A tryptophan, followed directly by a tyrosine on the same strand, is the landmark of this site on a GCN5 family acetyltransferase from a Chloroflexota bacterium. The site also takes in an acidic loop and a helix that mixes aspartates with hydrophobic side chains. The binder is an 80-residue minibinder, and all structures and binding outcomes here are computed, not measured.

Target sequence: MTEITTNRLVLRKAITETEKNSLVSLLNDWDVARWLTNVPYPYTYNDLEDYLLISGSNELDLNIFINDQIIGRVGLTYDKEDNYYDLGYFLGKDFWSKGYATEASESLLNYALDNLDSPKIKSGYFIDNIRSGNTLKKLGFKEIGIKKWYSLANKKEMDLMLMVL

Starting binder: MGEYEVILRTGDEEATARIPARIKADRVVVLPSNEKPHKQLSGPGYFAIISTEQLSDDEYLIKAKDYKGRDWELLVRRVQ

This is the structural model for those sequences.
């Protein structure tokens, strides 16, 4: 089981029932959900259970903790079709602008570079999500073009900036 | 949660598969399976539902998008 410790954070797959309920509350916030590609809104416990079933075998899809409090998730998802890993993350709104997204993502990326054979890593952000764009640029991602991407929360196609590390 | 017999179409490619899934108002959630279906749908994930047309008591035509924005048609029938 993958566990990564940073200066302030613990990244781990294991999650308790109390922590699941907390995670649902973080995602059931329009300001959070609207910027994520595969997150419906309103967000429910059953939606989280579906996601955890999908994510079950992915050892690089981890919960983010500070002082034993769950604050979000970060993950690398392998795309078999195009042979790359996609970096995705979110934090609950109260944990924004404290450097946690960069700290968690950088740690997972370093783990992946040490443990995978020359992985290709991509990411993306919906264009108006400037905060996410800035985080990805700090991590070394470069913008490579815009594509339409369907947003479950917004129920429409939106412009996604594709990025490569 | 249910199991569905699905004819999956995207572009010129068509495949028939039996998949574990949950069909919700706005998405199809494809769940993990020991089967190796056609290469276009070989793993868990989501389809965003654009429209649903009921063809009969137990058959639906779902127009959907995958996470890469590809257009799909799913002709689905519940197995259970």
């Amino acid at each position: 089981m993958t566990e990564i410790t940073t200066n302030r954070l613990v990244l781990r797959k294991a999650i308790t029932e109390t922590e699941k309920n907390s995670l649902v509350s973080l995602l059931n916030d329009w300001d959070v959900a609207r910027w994520l590609t595969n997150v419906p809104y309103p967000y429910t416990y059953n939606d989280l259970e579906d996601y955890l079933l999908i994510s079950g075998s992915n050892e690089l899809d981890l919960n983010i903790f500070i002082n034993d409090q769950i604050i979000g998730r970060v993950g690398l998802t392998y795309d078999k079709e195009d042979n790359y890993y996609d970096l995705g993350y979110f934090l609950g709104k109260d944990f924004w602008s404290k450097g946690y997204a960069t700290e968690a993502s950088e740690s997972l990326l370093n783990y992946a570079l040490d443990n995978l054979d020359s992985p290709k890593i991509k990411s993306g952000y919906f264009i108006d999500n400037i905060r996410s764009g800035n985080t990805l640029k700090k991590l070394g991602f470069k913008e490579i073009g815009i594509k339409k991407w369907y947003s479950l929360a917004n129920k429409k196609e939106m412009d996604l900036m594709l990025m490569v590390l | 949660m249910g199991e569905y017999e699905v004819i999956l179409r995207t572009g010129d490619e068509e495949a028939t598969a039996r998949i574990p899934a949950r069909i919700k108002a706005d998405r199809v959630v494809v769940l993990p399976s020991n089967e190796k279906p056609h290469k276009q749908l070989s793993g868990p994930g989501y389809f965003a539902i654009i429209s649903t047309e009921q063809l009969s008591d137990d058959e639906y035509l779902i127009k959907a998008k995958d996470y890469k924005g590809r257009d799909w048609e799913l002709l689905v029938r519940r197995v259970q």

At the outset, binder Arg22, Lys24 and Arg27 pair with Asp47 or Asp50 on the target helix, while binder Leu31, Pro32, Pro44 and Tyr46 cover its Leu53 and Ile54. Binder Ala48, Ile50 and Lys65 gather around target Tyr150, and binder Lys68 and Arg70 engage the acidic loop. Each design changes the current lead, the best binder so far.

## Design 1: Asp26Glu, Ala48Val and Lys65Arg

The variant with Asp26Glu, Ala48Val and Lys65Arg is predicted to associate less readily than the starting binder. Glu26 keeps the salt bridge to target Lys155, and Val48 still rests on target Tyr150. Arg65 holds its bridge to target Glu157 but leaves Tyr150, as does binder Ile50. Poorer packing around that ring may be the cost, though no single change can be blamed.

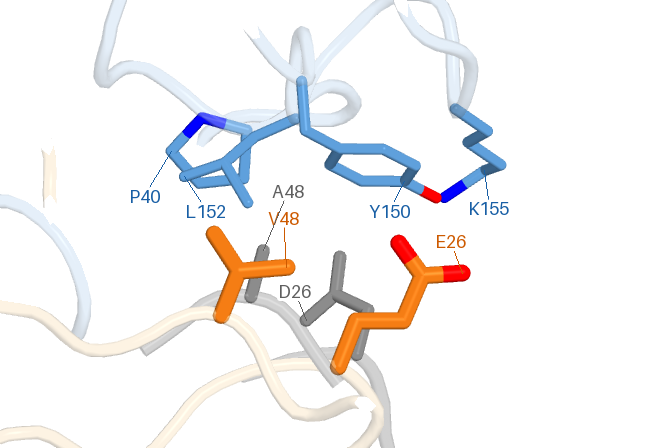
Asp26Glu and Ala48Val near target Pro40, Tyr150, Leu152 and Lys155, with old side chains gray, new ones orange and target residues blue. Here and below, any dashes link polar atoms that lie close in one sampled model; the text follows the consensus of the predictions, so the two can differ.

## Design 2: Lys24Arg

If Lys24Arg is introduced, predicted binding stays about the same, and the change is not kept. The lysine, on a binder loop, bridges target Asp47 and Asp50. Arginine pairs only with Asp50, which binder Arg27 now also reaches, so the charge pairing seems merely redistributed.

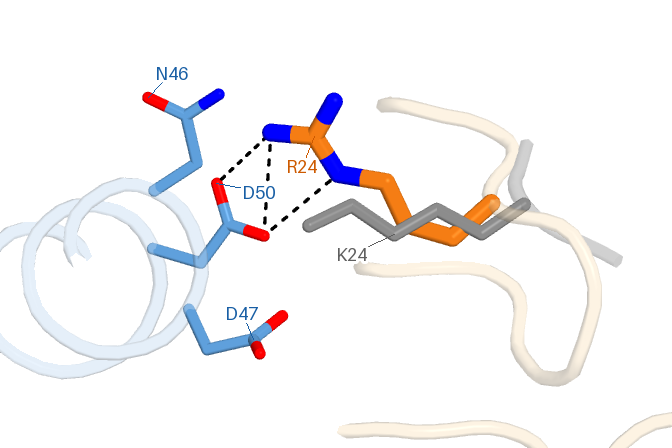
Lys24Arg beside target Asn46, Asp47 and Asp50.

## Design 3: Lys24Glu

Following Lys24Glu, the modelled complex shows impaired binding, so lysine stays. Glutamate gives up the bridges to target Asp47 and Asp50 and finds no lasting partner, while binder Leu31 slips off target Leu53. A carboxylate facing these aspartates is probably repelled.

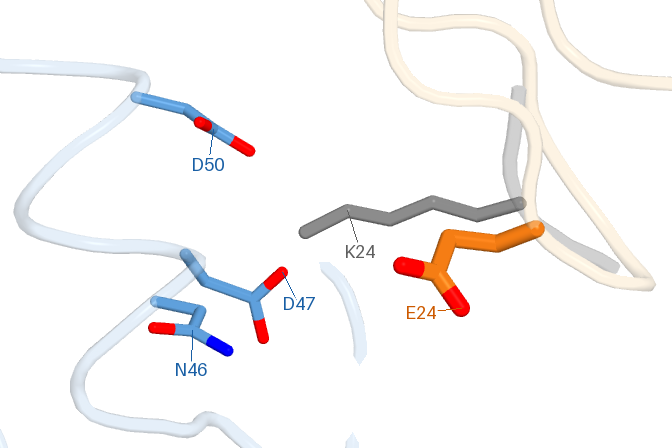
Lys24Glu with target Asn46, Asp47 and Asp50.

## Design 4: Tyr67Lys

The Tyr67Lys variant is expected to associate about as readily as the current lead and is set aside. This loop residue loses its hydrogen bond to target Asp79, but keeps a backbone hydrogen bond to target Trp149 and now lies against that tryptophan. The lysine's methylenes may make up for the lost bond.

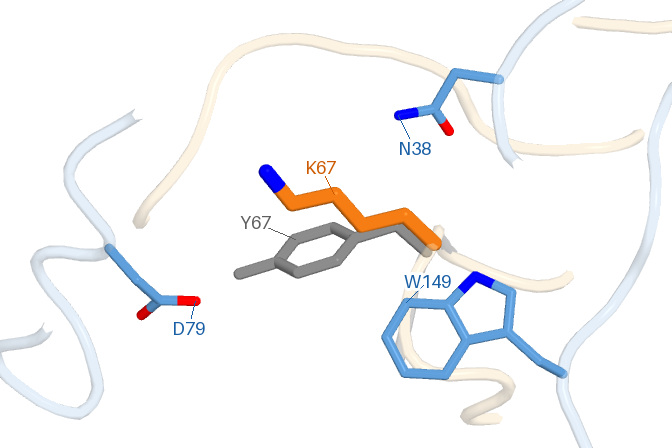
Tyr67Lys among target Asn38, Asp79 and Trp149.

## Design 5: Ile49Ala

With Ile49Ala, the computed verdict is essentially no change, and the lead stands. Neither residue holds a target contact. Strand side chains alternate in direction, so with binder residues 48 and 50 facing target Tyr150, this one presumably points away.

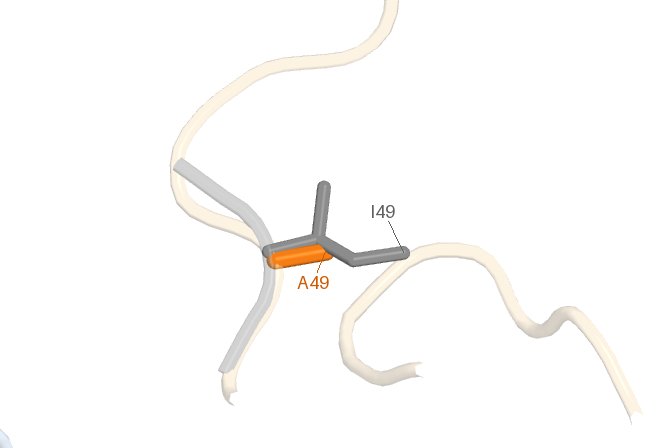
Ile49Ala, with no target residue near enough to draw.

## Design 6: Arg27Pro

After Arg27Pro, predicted binding is severely impaired, and the change is dropped. The arginine lies across target Pro40 and Leu152 and bridges target Asp47. The variant cannot be placed reliably, so its contacts are unknown. Proline lacks both the reach and a backbone amide hydrogen, and may distort this binder strand.

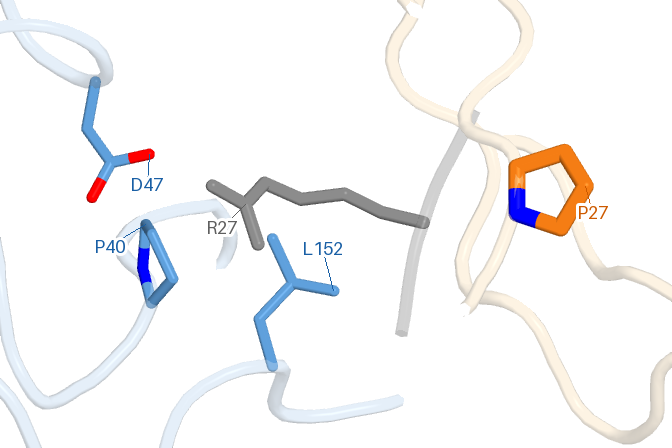
Arg27Pro, superposed on the earlier design's pose, with target Pro40, Asp47 and Leu152.

## Design 7: Lys24Val

The Lys24Val variant is predicted to associate about as readily as the current lead, which stays. Valine forfeits the bridges to target Asp47 and Asp50, but binder Arg22 picks up Asp47. Those lysine bridges thus look dispensable, suggesting that glutamate's trouble here is its negative charge.

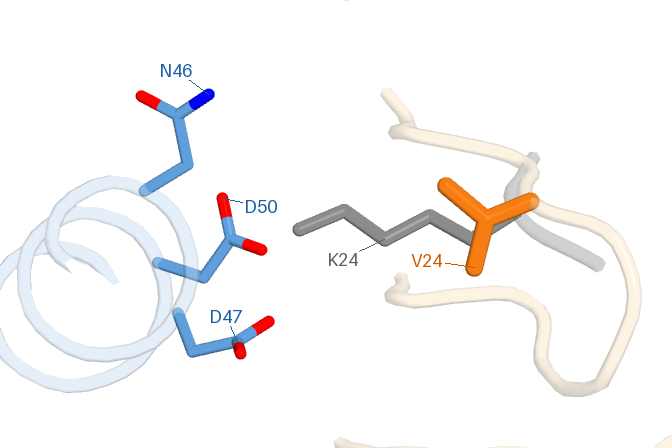
Lys24Val next to target Asn46, Asp47 and Asp50.

## Design 8: Arg27Tyr

If Arg27Tyr is introduced, the prediction is a large improvement, and this becomes the current lead. Tyrosine keeps the contacts with target Pro40 and Leu152 and replaces the salt bridge to target Asp47 with a hydrogen bond. A rigid ring probably suits those nonpolar residues better than a flexible chain, while the hydroxyl still serves the aspartate.

Further off, binder Tyr67 exchanges its hydrogen bonds to target Asp79 and Trp149 for packing against Trp149 and a backbone-to-backbone hydrogen bond with target Tyr150, which may also help.

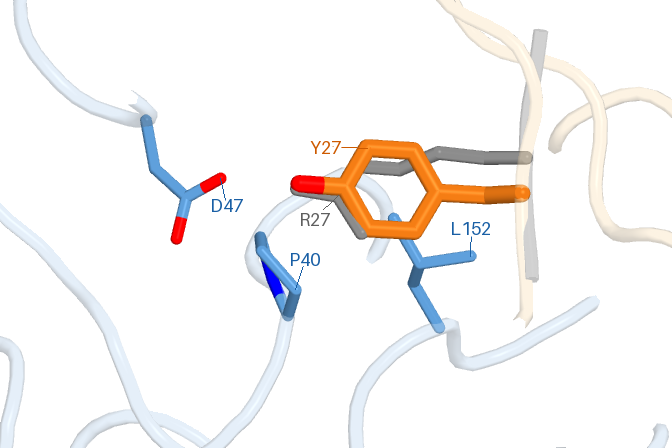
Arg27Tyr with target Pro40, Asp47 and Leu152.

## Design 9: His38Asn

Following His38Asn, modelled binding is about unchanged, and histidine is retained. Neither side chain on this loop engages the target steadily. Binder Pro44 loses touch with target Ile54 at no evident cost.

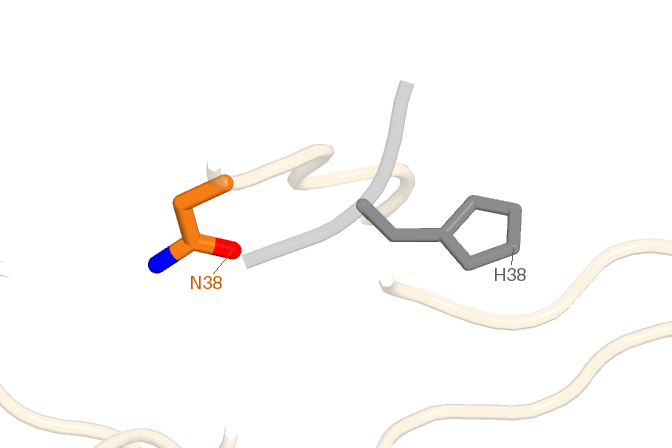
His38Asn, with the old binder overlaid on the new pose and no target residue close enough to draw.

## Design 10: Lys65Met

The Lys65Met variant is predicted to associate less readily than the current lead and is discarded. From its strand, the lysine runs along target Tyr150 and pairs with target Glu157. Methionine still touches Glu157 but loses the salt bridge and the ring contact, and binder Tyr67 loses its backbone bond to Tyr150. Arginine in design 1 also leaves Tyr150, so that packing may matter alongside the charge.

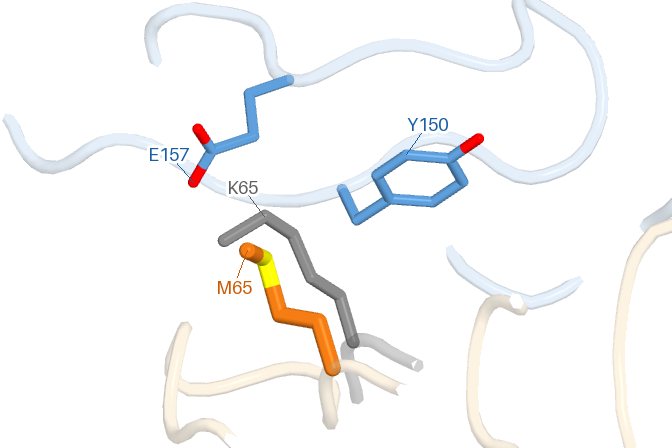
Lys65Met beside target Tyr150 and Glu157.

## Design 11: Tyr67Ile

With Tyr67Ile, the computed verdict is no real change, so tyrosine stays. Isoleucine preserves the packing against target Trp149 and the backbone bond with target Tyr150, and adds contacts with target Thr37 and Asn38. As with lysine, backbone placement seems to count for more than side-chain identity.

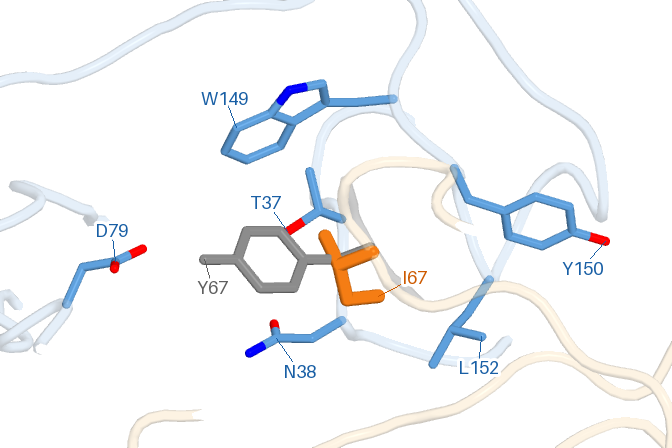
Tyr67Ile amid target Thr37, Asn38, Asp79, Trp149, Tyr150 and Leu152.

## Design 12: Arg22Phe, Pro44Arg and Lys68Ser

Following Arg22Phe, Pro44Arg and Lys68Ser, predicted binding is greatly impaired, and none is kept. Phe22 touches target Asp50 and Leu53 but cannot form the old bridge to Asp50. Arg44 trades packing against target Ile54 for a bridge to target Asp86. Ser68 only grazes target Lys147 and Lys148, where lysine bridged target Asp79 and Asp82 and leaned on Trp149. Lost charge pairs and thinner cover of the helix could both contribute, and their shares cannot be separated.

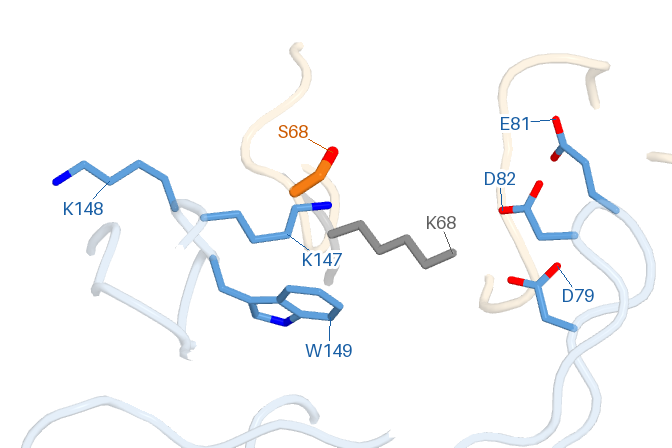
Lys68Ser with target Asp79, Glu81, Asp82, Lys147, Lys148 and Trp149.

## Design 13: Asp66Glu

The Asp66Glu variant is expected to associate about as readily as the current lead and is not adopted. Either acid on this strand only brushes target Tyr150, so the extra methylene apparently has little to offer.

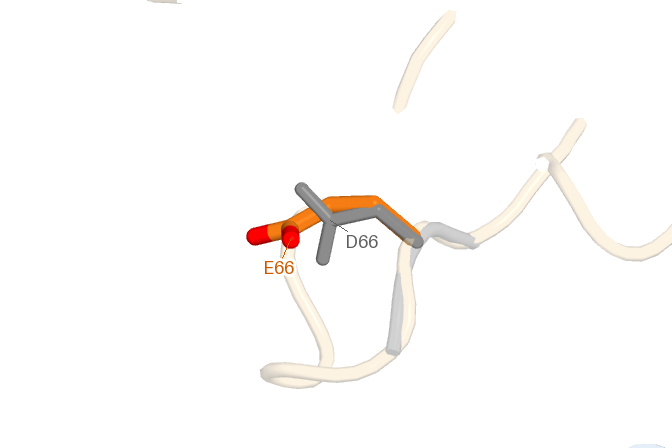
Asp66Glu, with no target residue within drawing distance.

## Design 14: Leu31Ile

If Leu31Ile is introduced, computed binding holds about level, and leucine remains. Isoleucine settles against target Leu53, which leucine only skims in the current lead, but binder Pro32 and Pro44 come off target Leu53 and Ile54, respectively. The loops seem to swap one nonpolar contact for another.

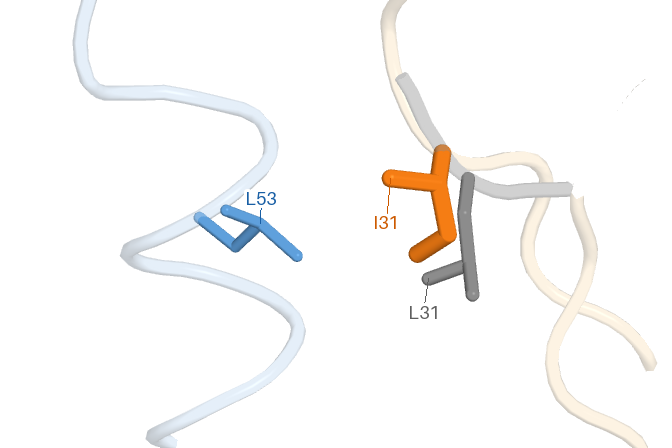
Leu31Ile next to target Leu53.

## Design 15: Tyr27Trp, Lys36Glu and Tyr46Ile

After Tyr27Trp, Lys36Glu and Tyr46Ile, the modelled complex binds far more poorly, and the lead stands. Trp27 still covers target Pro40 and Leu152, but touches target Asp47 without the hydrogen bond. Ile46, on a strand, keeps target Asn38, Tyr51 and Ile54 but no longer reaches Leu152. Binder residue 36 has no lasting contact in either form. The tyrosine replacements are the likelier causes, though neither is tested alone.

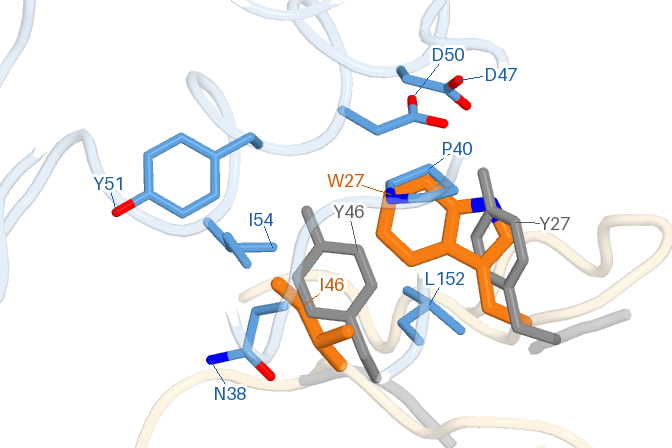
Tyr46Ile and Tyr27Trp among target Asn38, Pro40, Asp47, Asp50, Tyr51, Ile54 and Leu152.

## Design 16: Lys36Tyr

The Lys36Tyr variant is predicted to associate about as readily as the current lead and is left behind. Like the lysine, the ring on this loop finds no stable partner on the target, which probably explains the indifference.

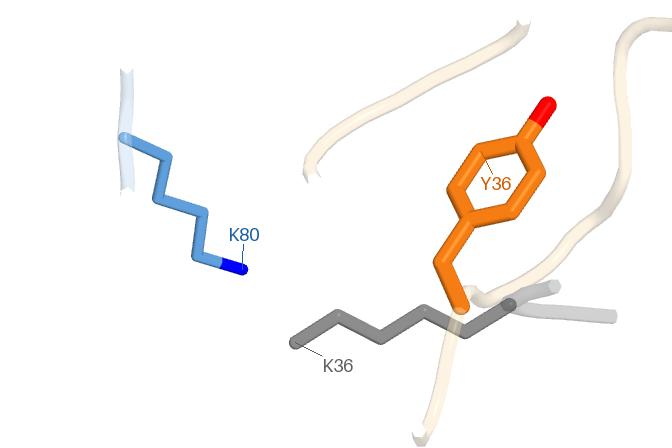
Lys36Tyr with target Lys80.

## Design 17: Thr10Ser, Lys24Arg and Tyr60Trp

With Thr10Ser, Lys24Arg and Tyr60Trp, the predicted verdict is improvement, and all three are kept. Binder positions 10 and 60 hold no target contact before or after. Arg24 bridges target Asp50 but lets go of Asp47. Meanwhile binder Tyr27 gains packing and a hydrogen bond with Asp50, and binder Leu31 closes on target Leu53.

A better-seated Tyr27 is a plausible reason, but the contacts do not reveal which change brings it about. Lys24Arg alone makes little difference in design 2, although position 27 there is still arginine.

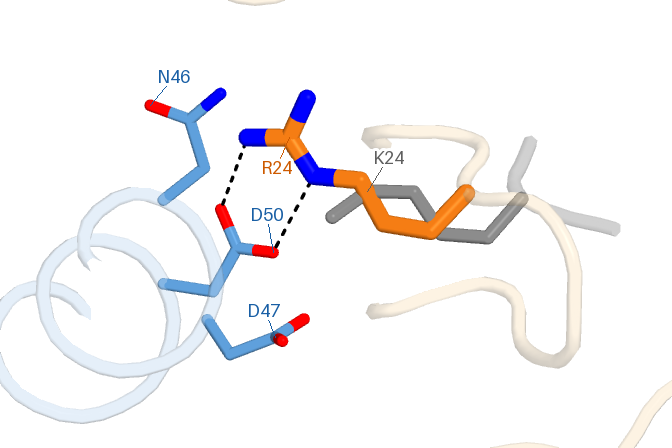
Lys24Arg near target Asn46, Asp47 and Asp50.

## What the target wants

Design 17 is the best overall. It carries Thr10Ser, Lys24Arg, Arg27Tyr and Tyr60Trp, and is predicted to bind far better than the start, with a confidently modelled interface.

Final binder: MGEYEVILRSGDEEATARIPARIRADYVVVLPSNEKPHKQLSGPGYFAIISTEQLSDDEWLIKAKDYKGRDWELLVRRVQ

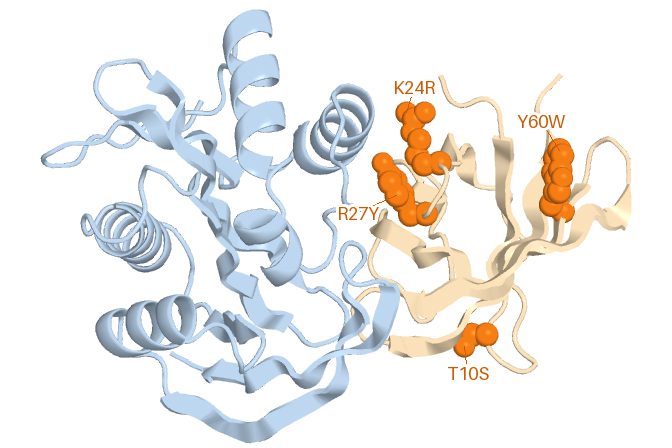
The final complex, with the target pale blue, the binder pale orange and side chains that differ from the start as orange spheres.

Above all, the predictions favor tyrosine at binder position 27, with a ring for target Pro40 and Leu152 and a hydroxyl for target Asp47 and Asp50. Along the same target helix, the best model keeps binder Arg22 and Arg24 at Asp50, although valine is tolerated at 24. Binder Val29, Leu31, Pro32, Pro44 and Tyr46 provide nonpolar cover for target Leu53 and Ile54.

At the target strand, they favor lysine at binder position 65, joining Ala48 and Ile50 around target Tyr150. Binder position 67 accepts tyrosine, lysine or isoleucine, each retaining a backbone bond to that strand. Binder Lys68 and Arg70 complement the acidic loop, though Arg70 is never varied, and the case for positions 22, 44, 46, 48 and 68 rests on combined changes.

The predictions argue against proline at 27, glutamate at 24 and methionine at 65. Less certainly, they discourage tryptophan at 27, a shorter side chain at 46, and stripping positive charge from 22 and 68. Single changes at binder positions 36, 38, 49 and 66, which have little or no contact with the target, leave predicted binding much as it is.